Scientist: This site on a DUF1330 domain-containing protein from Pseudomonadota is mostly helical, with leucines and a histidine set among charged side chains. How does a nanobody cover the nonpolar parts while accommodating the charges beside them?

The target sequence is: MSAGYVIAQLKVTNPENYKEYVAKVSEVVKKFGGEYLVRNGEYQVVEGEDNFPRLVIIKFPTYEKALEWYHSDEYKPVKDIRLQNSEGNNIIVKGI

The starting nanobody is: EVQLLESGGGEVQPGGSLRLSCAASGFTLSNYEMSWYRQAPGKQREWVSTILTNGQTAYAESVKGRFTISRDNAKNTLYLQMSSLRAEDTAVYYCAREGRDKRTGRYNPEHDVWGQGTLVTVKP

The predicted pose of the binder on its target:
């Protein structure tokens, strides 16, 4: 049974409003069995470019659980805060 | 005016099949991420399936292998083919447009659009 990983690379466009997202998201992630592995952690660009300095990695028990979290009614109002106050990439990937 | 109209619901026996349709008007369906959700009586609404603008699909664990999401761009219509139906699939099914426009890349929550729902009943 393979884990699911959420990998987000973001640029926060309104830091004050983004604080609300940070305050609310952990509870929803936990409800779906998610665990933060990296949360705006230090990193170094060793190849390529990166315009999205906030890196987040969340591990979920399965790929399907990560997708269910992302699309859930519980996450939706919290997700909307992130989407309105940041730019970047967010992917959900199936682990080995 | 942007509208989503679901159809194809009805009563079926366990093991049966149905195809739900969601006719979109006022926008080009293939420019948006489109989803199906469902809500059983007394339960929270749950995500069922999504088709991305690039055609990738994703499914909730409970329906994977039994349901197929698809779209027909010429008809501007989203589909959910349901097979091997079970009593627990009984719900009102909703079509939804996500608020990110592929042409602009901008997210606007006012662009989130929901249909009115179509009832699927699987007899016990």
């Amino acid at each position: 049974m393979s884990a699911g990983y959420v990998i987000a690379q973001l640029k926060v466009t309104n830091p004050e409003n983004y604080k609300e997202y940070v305050a609310k998201v952990s509870e929803v992630v936990k409800k779906f069995g998610g665990e933060y592995l990296v949360r705006n952690g230090e990193y170094q660009v060793v190849e390529g470019e990166d315009n999205f300095p906030r890196l987040v990695i969340i591990k979920f028990p399965t790929y399907e659980k990560a997708l269910e979290w992302y699309h859930s009614d519980e996450y939706k109002p919290v997700k909307d805060i992130r989407l309105q106050n940041s730019e970047g990439n967010n992917i959900i990937v199936k682990g080995i | 005016e942007v509208q989503l109209l679901e159809s194809g619901g009805g009563e079926v026996q366990p093991g049966g099949s149905l195809r739900l349709s969601c006719a979109a008007s006022g926008f080009t369906l293939s420019n948006y991420e489109m989803s199906w959700y469902r809500q059983a009586p007394g339960k929270q609404r749950e995500w069922v399936s999504t088709i991305l603008t690039n055609g990738q699909t994703a499914y909730a664990e409970s329906v994977k292998g039994r349901f197929t999401i698809s779209r027909d761009n010429a008809k501007n219509t989203l589909y959910l083919q349901m097979s091997s139906l079970r009593a627990e699939d009984t719900a009102v099914y909703y079509c939804a447009r996500e608020g990110r426009d592929k042409r602009t890349g901008r997210y606007n929550p006012e662009h989130d659009v929901w249909g009115q729902g179509t009832l699927v009943t699987v007899k016990p």

Colleague: The structures and outcomes here are all computed predictions, not laboratory measurements. Numbering runs sequentially along each chain, without an antibody scheme.

At the start, the binder's framework Trp47 rests against target Leu67, Glu68 and His71. Binder Arg45, Lys64 and Asp112 form salt bridges with target Asp73, Glu64 and Lys76, respectively, while CDR3 covers target Asp80, Leu83 and Gln84.

Scientist: What does K102G do in CDR3?

Colleague: Computed binding is essentially unchanged, so the start remains the parent sequence. Neither residue steadily contacts the target, although binder Tyr37 loses its hydrogen bond to the backbone of target His71.

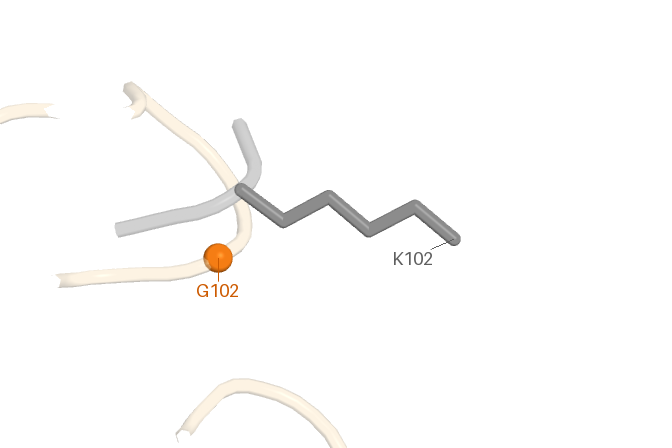
K102G, with the old side chain gray and the new orange; target residues, blue in these close-ups, are too distant to appear here. Dashes in these pictures mark polar contacts in a single prediction; the text counts only contacts that most of the models share.

Scientist: And Y59V in CDR2?

Colleague: That is expected to hurt badly. Tyr59 only grazes target Glu64, yet the valine candidate cannot be placed reliably. So slight a contact does not explain the loss.

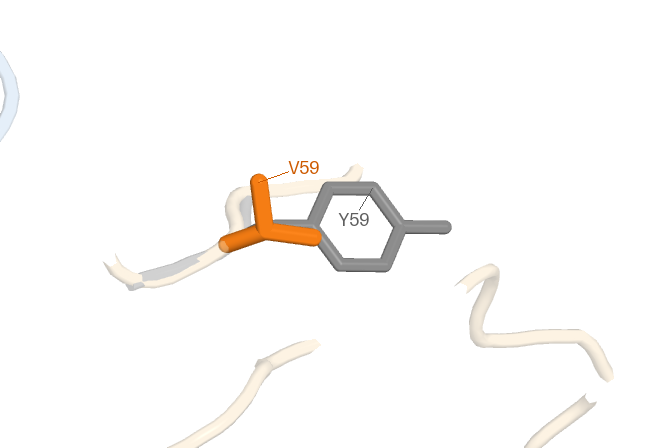
Y59V, with no target residue near enough to draw.

Scientist: What about P109E in CDR3?

Colleague: Computed binding goes down sharply. Proline rests against target Gln84, whereas glutamate leaves the binding arrangement uncertain. Losing proline's rigidity and approaching the acidic target Asp80 may both contribute.

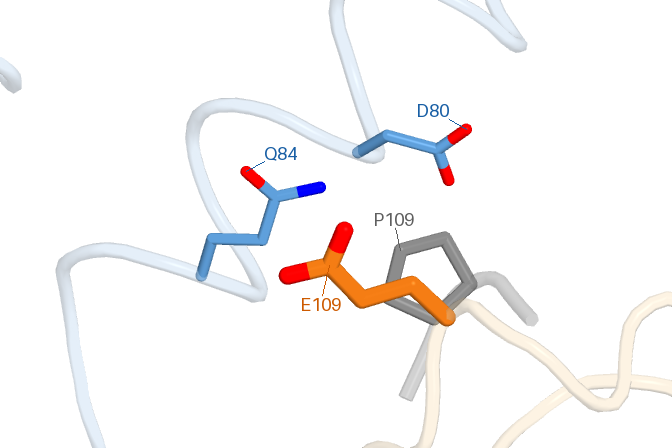
P109E beside target Asp80 and Gln84.

Scientist: How does E98S, also in CDR3, fare?

Colleague: It is expected to be a much stronger binder and becomes the parent sequence. Glu98 brushes target Lys76, while serine has no steady contact, and binder Tyr37 now leans against target His71. Perhaps the glutamate pays to shed water without gaining a good charge partner.

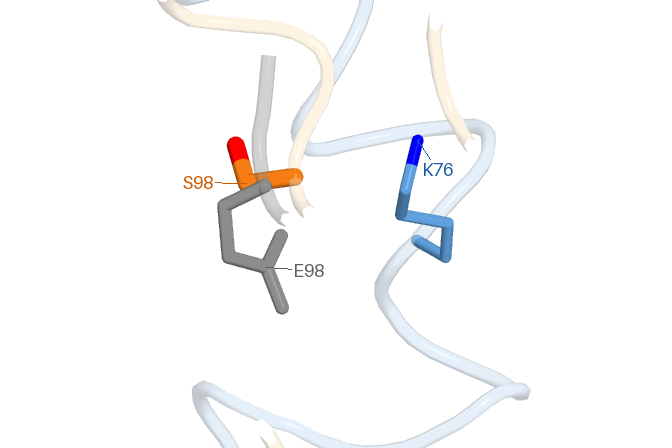
E98S near target Lys76.

Scientist: What happens with K102G on this background?

Colleague: Computed binding goes up, and the substitution joins E98S in the parent sequence. Neither lysine nor glycine engages the target steadily, so contacts offer no explanation. The effect apparently depends on the rest of the loop.

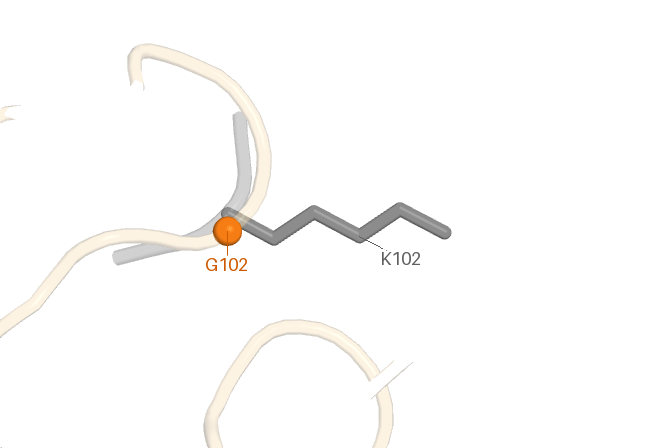
K102G, with no target residue within drawing range.

Scientist: And E33T in CDR1?

Colleague: This candidate is expected to be a far weaker binder. Glu33 has only marginal contact with target His71, but threonine yields no dependable arrangement of the complex.

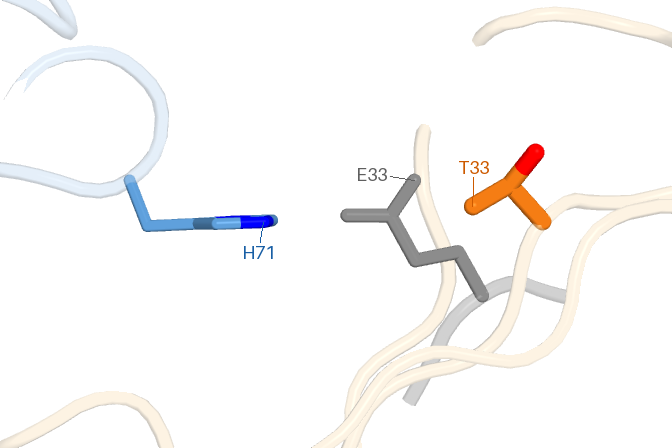
E33T near target His71.

Scientist: What does Y107T do in CDR3?

Colleague: It is expected to hurt. Tyr107 hydrogen-bonds to target Lys76 and Asp80 and lies against Asp80, Leu83 and Gln84. Threonine keeps only the Leu83 contact, probably because its hydroxyl cannot reach as far. Binder Pro109 gains contact with target Asp80, without making up the loss.

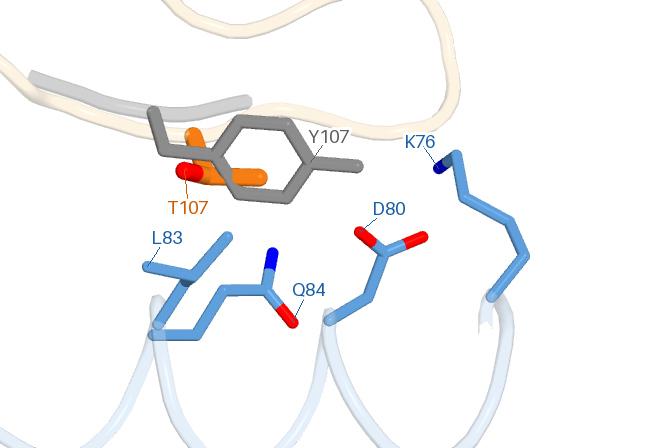
Y107T with target Lys76, Asp80, Leu83 and Gln84.

Scientist: How about E33L?

Colleague: Computed binding goes down steeply. Glutamate's light touch on target His71 gives way to an uncertain placement. Leucine has similar bulk, suggesting that filling the space is insufficient.

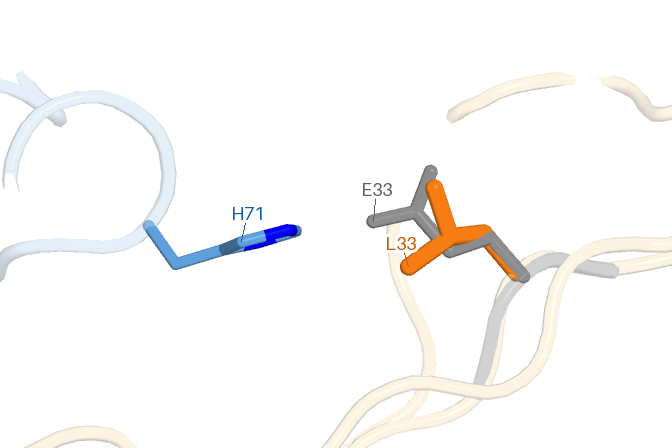
E33L laid onto the earlier design's pose, near target His71.

Scientist: And H111F in CDR3?

Colleague: Computed binding holds about level, and the parent sequence keeps histidine. Neither ring makes lasting contact with the target.

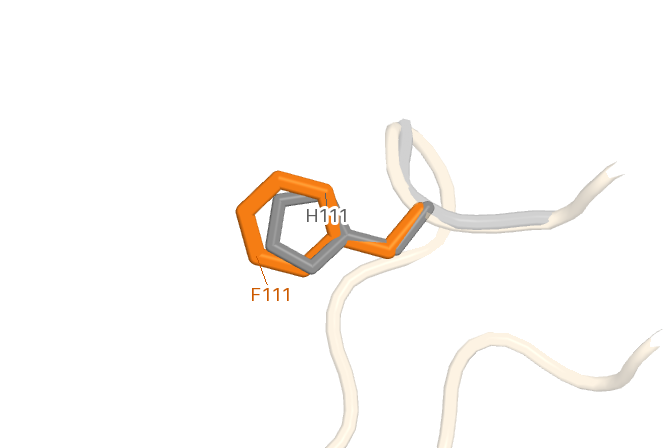
H111F, with no target residue close enough to show.

Scientist: What comes of Y107M?

Colleague: It is expected to hurt greatly. Of tyrosine's contacts, methionine retains only target Leu83, and binder Pro109 loses target Gln84. A hydrogen bond appears between binder Gln44 and target Lys31, but a flexible nonpolar chain seems a poor replacement for the ring and hydroxyl.

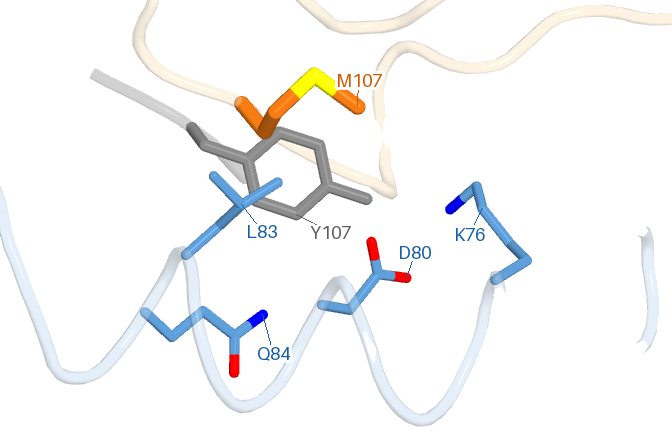
Y107M with target Lys76, Asp80, Leu83 and Gln84.

Scientist: How does P109L compare with the parent sequence?

Colleague: It is expected to be a weaker binder. Leucine meets target Gln84 just as proline does, so the cost may lie in losing the ring that restrains the backbone.

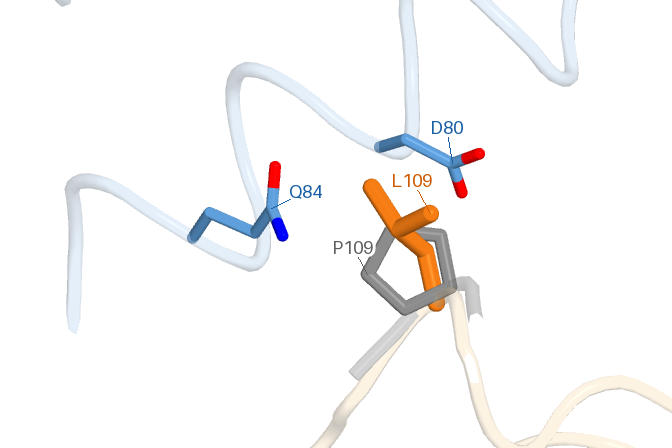
P109L beside target Asp80 and Gln84.

Scientist: And R100G in CDR3?

Colleague: Computed binding goes down a long way. Arg100 skims target Leu83, glycine has no stable contact, and binder Tyr107 loses its contact with target Gln84. Arginine may help hold the loop in position.

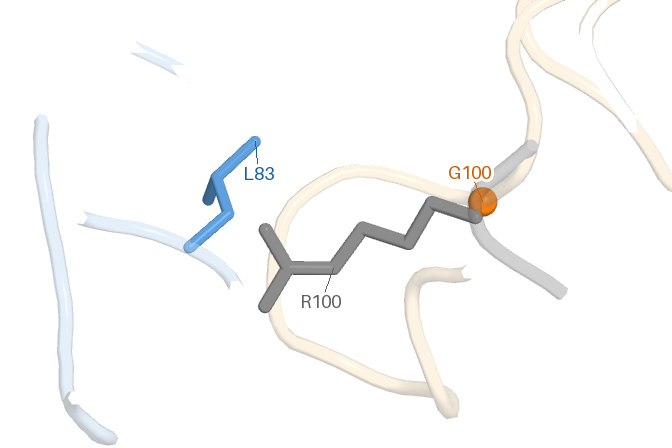
R100G near target Leu83.

Scientist: What about A58V in CDR2?

Colleague: That is expected to hurt severely. Alanine sits against target Leu67, and with valine no convincing complex emerges. The branched side chain may be too large for the gap.

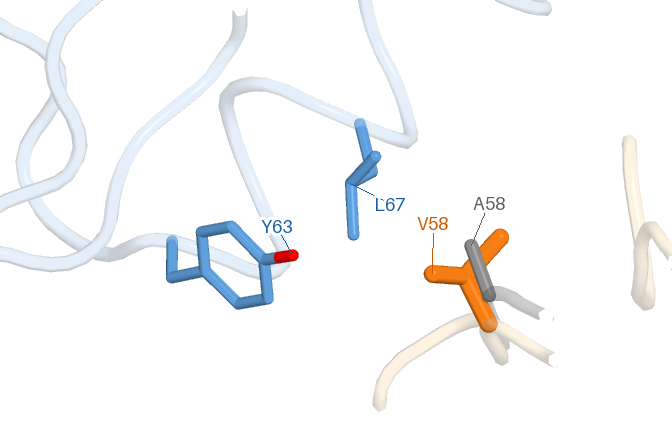
A58V with target Tyr63 and Leu67.

Scientist: What does Y107K do?

Colleague: The candidate is expected to be a much weaker binder. Lysine still contacts target Asp80 and Leu83 and forms a salt bridge with Asp80, while binder Arg100 gains a hydrogen bond to target Tyr70. However, tyrosine's hydrogen bonds and its contact with target Gln84 disappear, and the new positive charge sits near target Lys76. Those costs probably outweigh the gains.

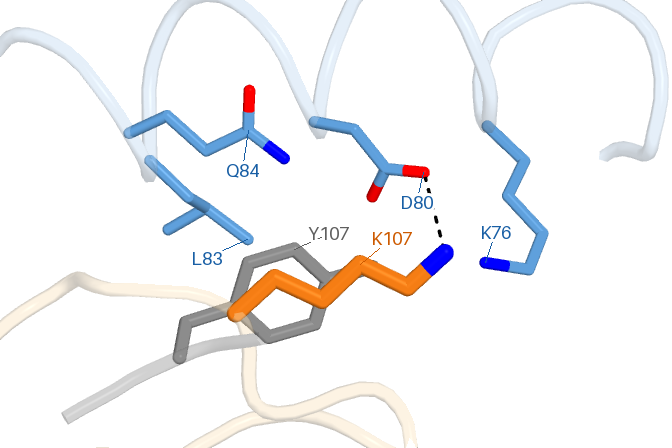
Y107K with target Lys76, Asp80, Leu83 and Gln84.

Scientist: And A58G?

Colleague: It is expected to help, and it enters the parent sequence alongside E98S and K102G. Glycine only brushes target Leu67, where alanine presses against it. Together with the valine result, this suggests a tight spot, although glycine's backbone freedom could also matter.

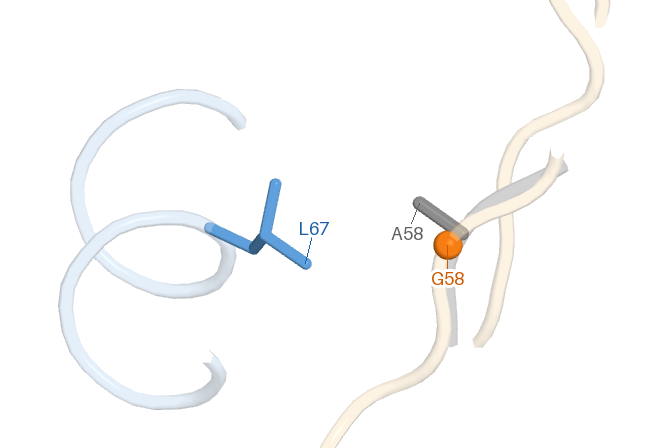
A58G beside target Leu67.

Scientist: How does P109R fare?

Colleague: Computed binding goes down. Proline's close fit against target Gln84 becomes glancing contact with Asp80 and Gln84. Arginine forms no salt bridge to offset what may be a looser loop.

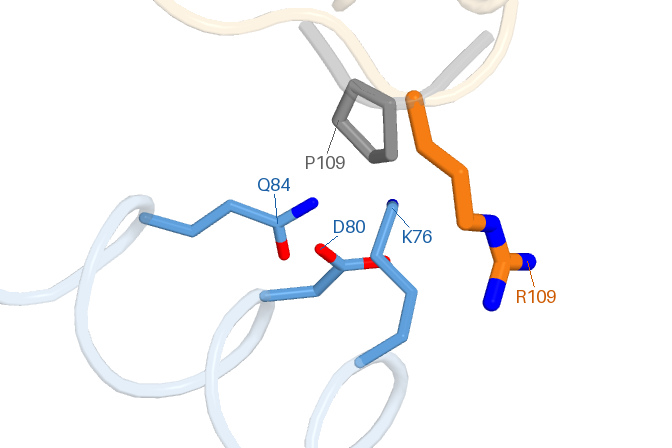
P109R with target Lys76, Asp80 and Gln84.

Scientist: What about T50S in CDR2?

Colleague: It is expected to make little difference, so threonine stays. Both residues lie against target His71, and with serine, binder Ser50 and Glu33 each hydrogen-bond to it. Binder Tyr107 loses contact with target Gln84, so the changes may cancel.

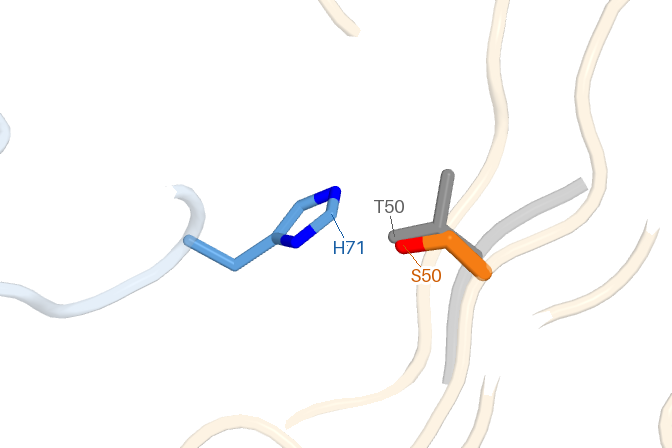
T50S beside target His71.

Scientist: And E33I?

Colleague: Computed binding goes down heavily. Glutamate's faint contact with target His71 again gives way to an unreliable placement. Since threonine, leucine and isoleucine all behave this way, the carboxylate may have a role that the contacts do not reveal.

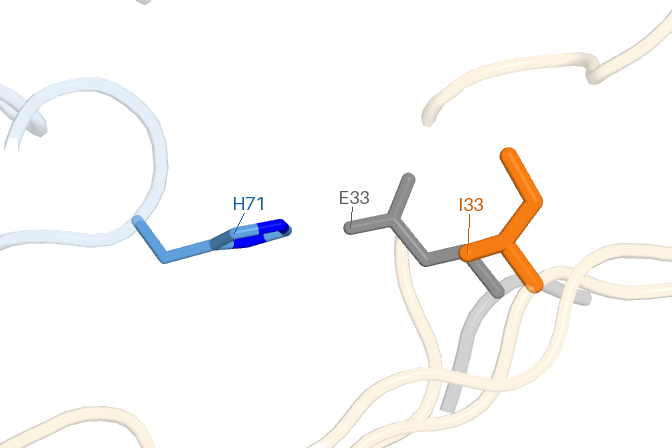
E33I near target His71.

Scientist: What does P109D do?

Colleague: It is expected to be a far weaker binder. Aspartate loses proline's contact with target Gln84 and puts negative charge near target Asp80. Both acidic substitutions fare worse than leucine or arginine, consistent with repulsion adding to the loss of rigidity.

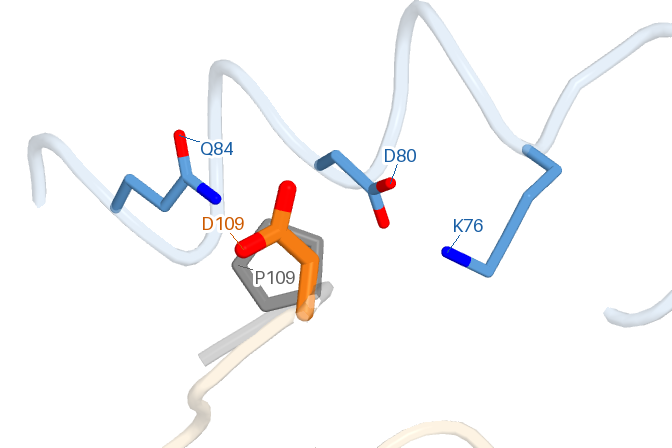
P109D with target Lys76, Asp80 and Gln84.

Scientist: Which candidate ranks highest overall?

Colleague: The one carrying A58G, E98S and K102G. It is expected to be a much stronger binder than the start, and its interface is predicted with confidence.

Its sequence is: EVQLLESGGGEVQPGGSLRLSCAASGFTLSNYEMSWYRQAPGKQREWVSTILTNGQTGYAESVKGRFTISRDNAKNTLYLQMSSLRAEDTAVYYCARSGRDGRTGRYNPEHDVWGQGTLVTVKP

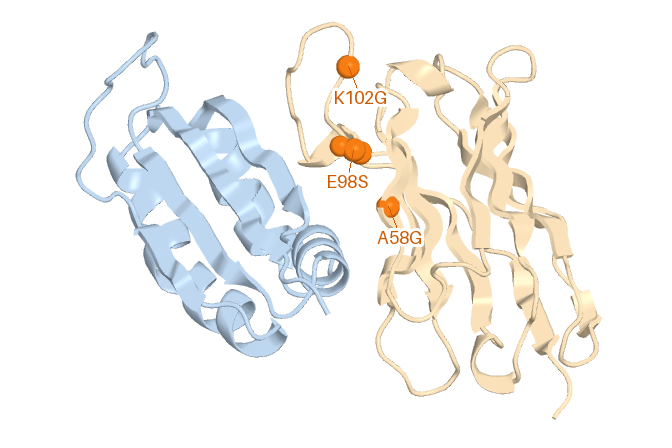
The whole final complex, with the target pale blue, the binder pale orange and side chains that differ from the start as orange spheres.

Scientist: So what does this target want from a binder?

Colleague: The predictions favor aromatic side chains against its helices, bordered by complementary charges. Binder Trp47 covers target Leu67, Glu68 and His71, with binder Tyr37 and Thr50 also meeting His71. Binder Arg45, Lys64 and Asp112 supply the salt bridges. Of these positions, only 50 is varied, and serine does about as well there.

In the binder's CDR3, they favor tyrosine at 107, combining a broad ring with hydrogen bonds to target Lys76 and Asp80, supported by Pro109 and Arg100. Small residues are preferred elsewhere: glycine at 58, serine at 98 and, with that serine present, glycine at 102. They also favor keeping binder Glu33 and Tyr59 despite their slight contacts, and avoiding bulk at 58, acids at 109, and threonine, methionine or lysine in place of Tyr107.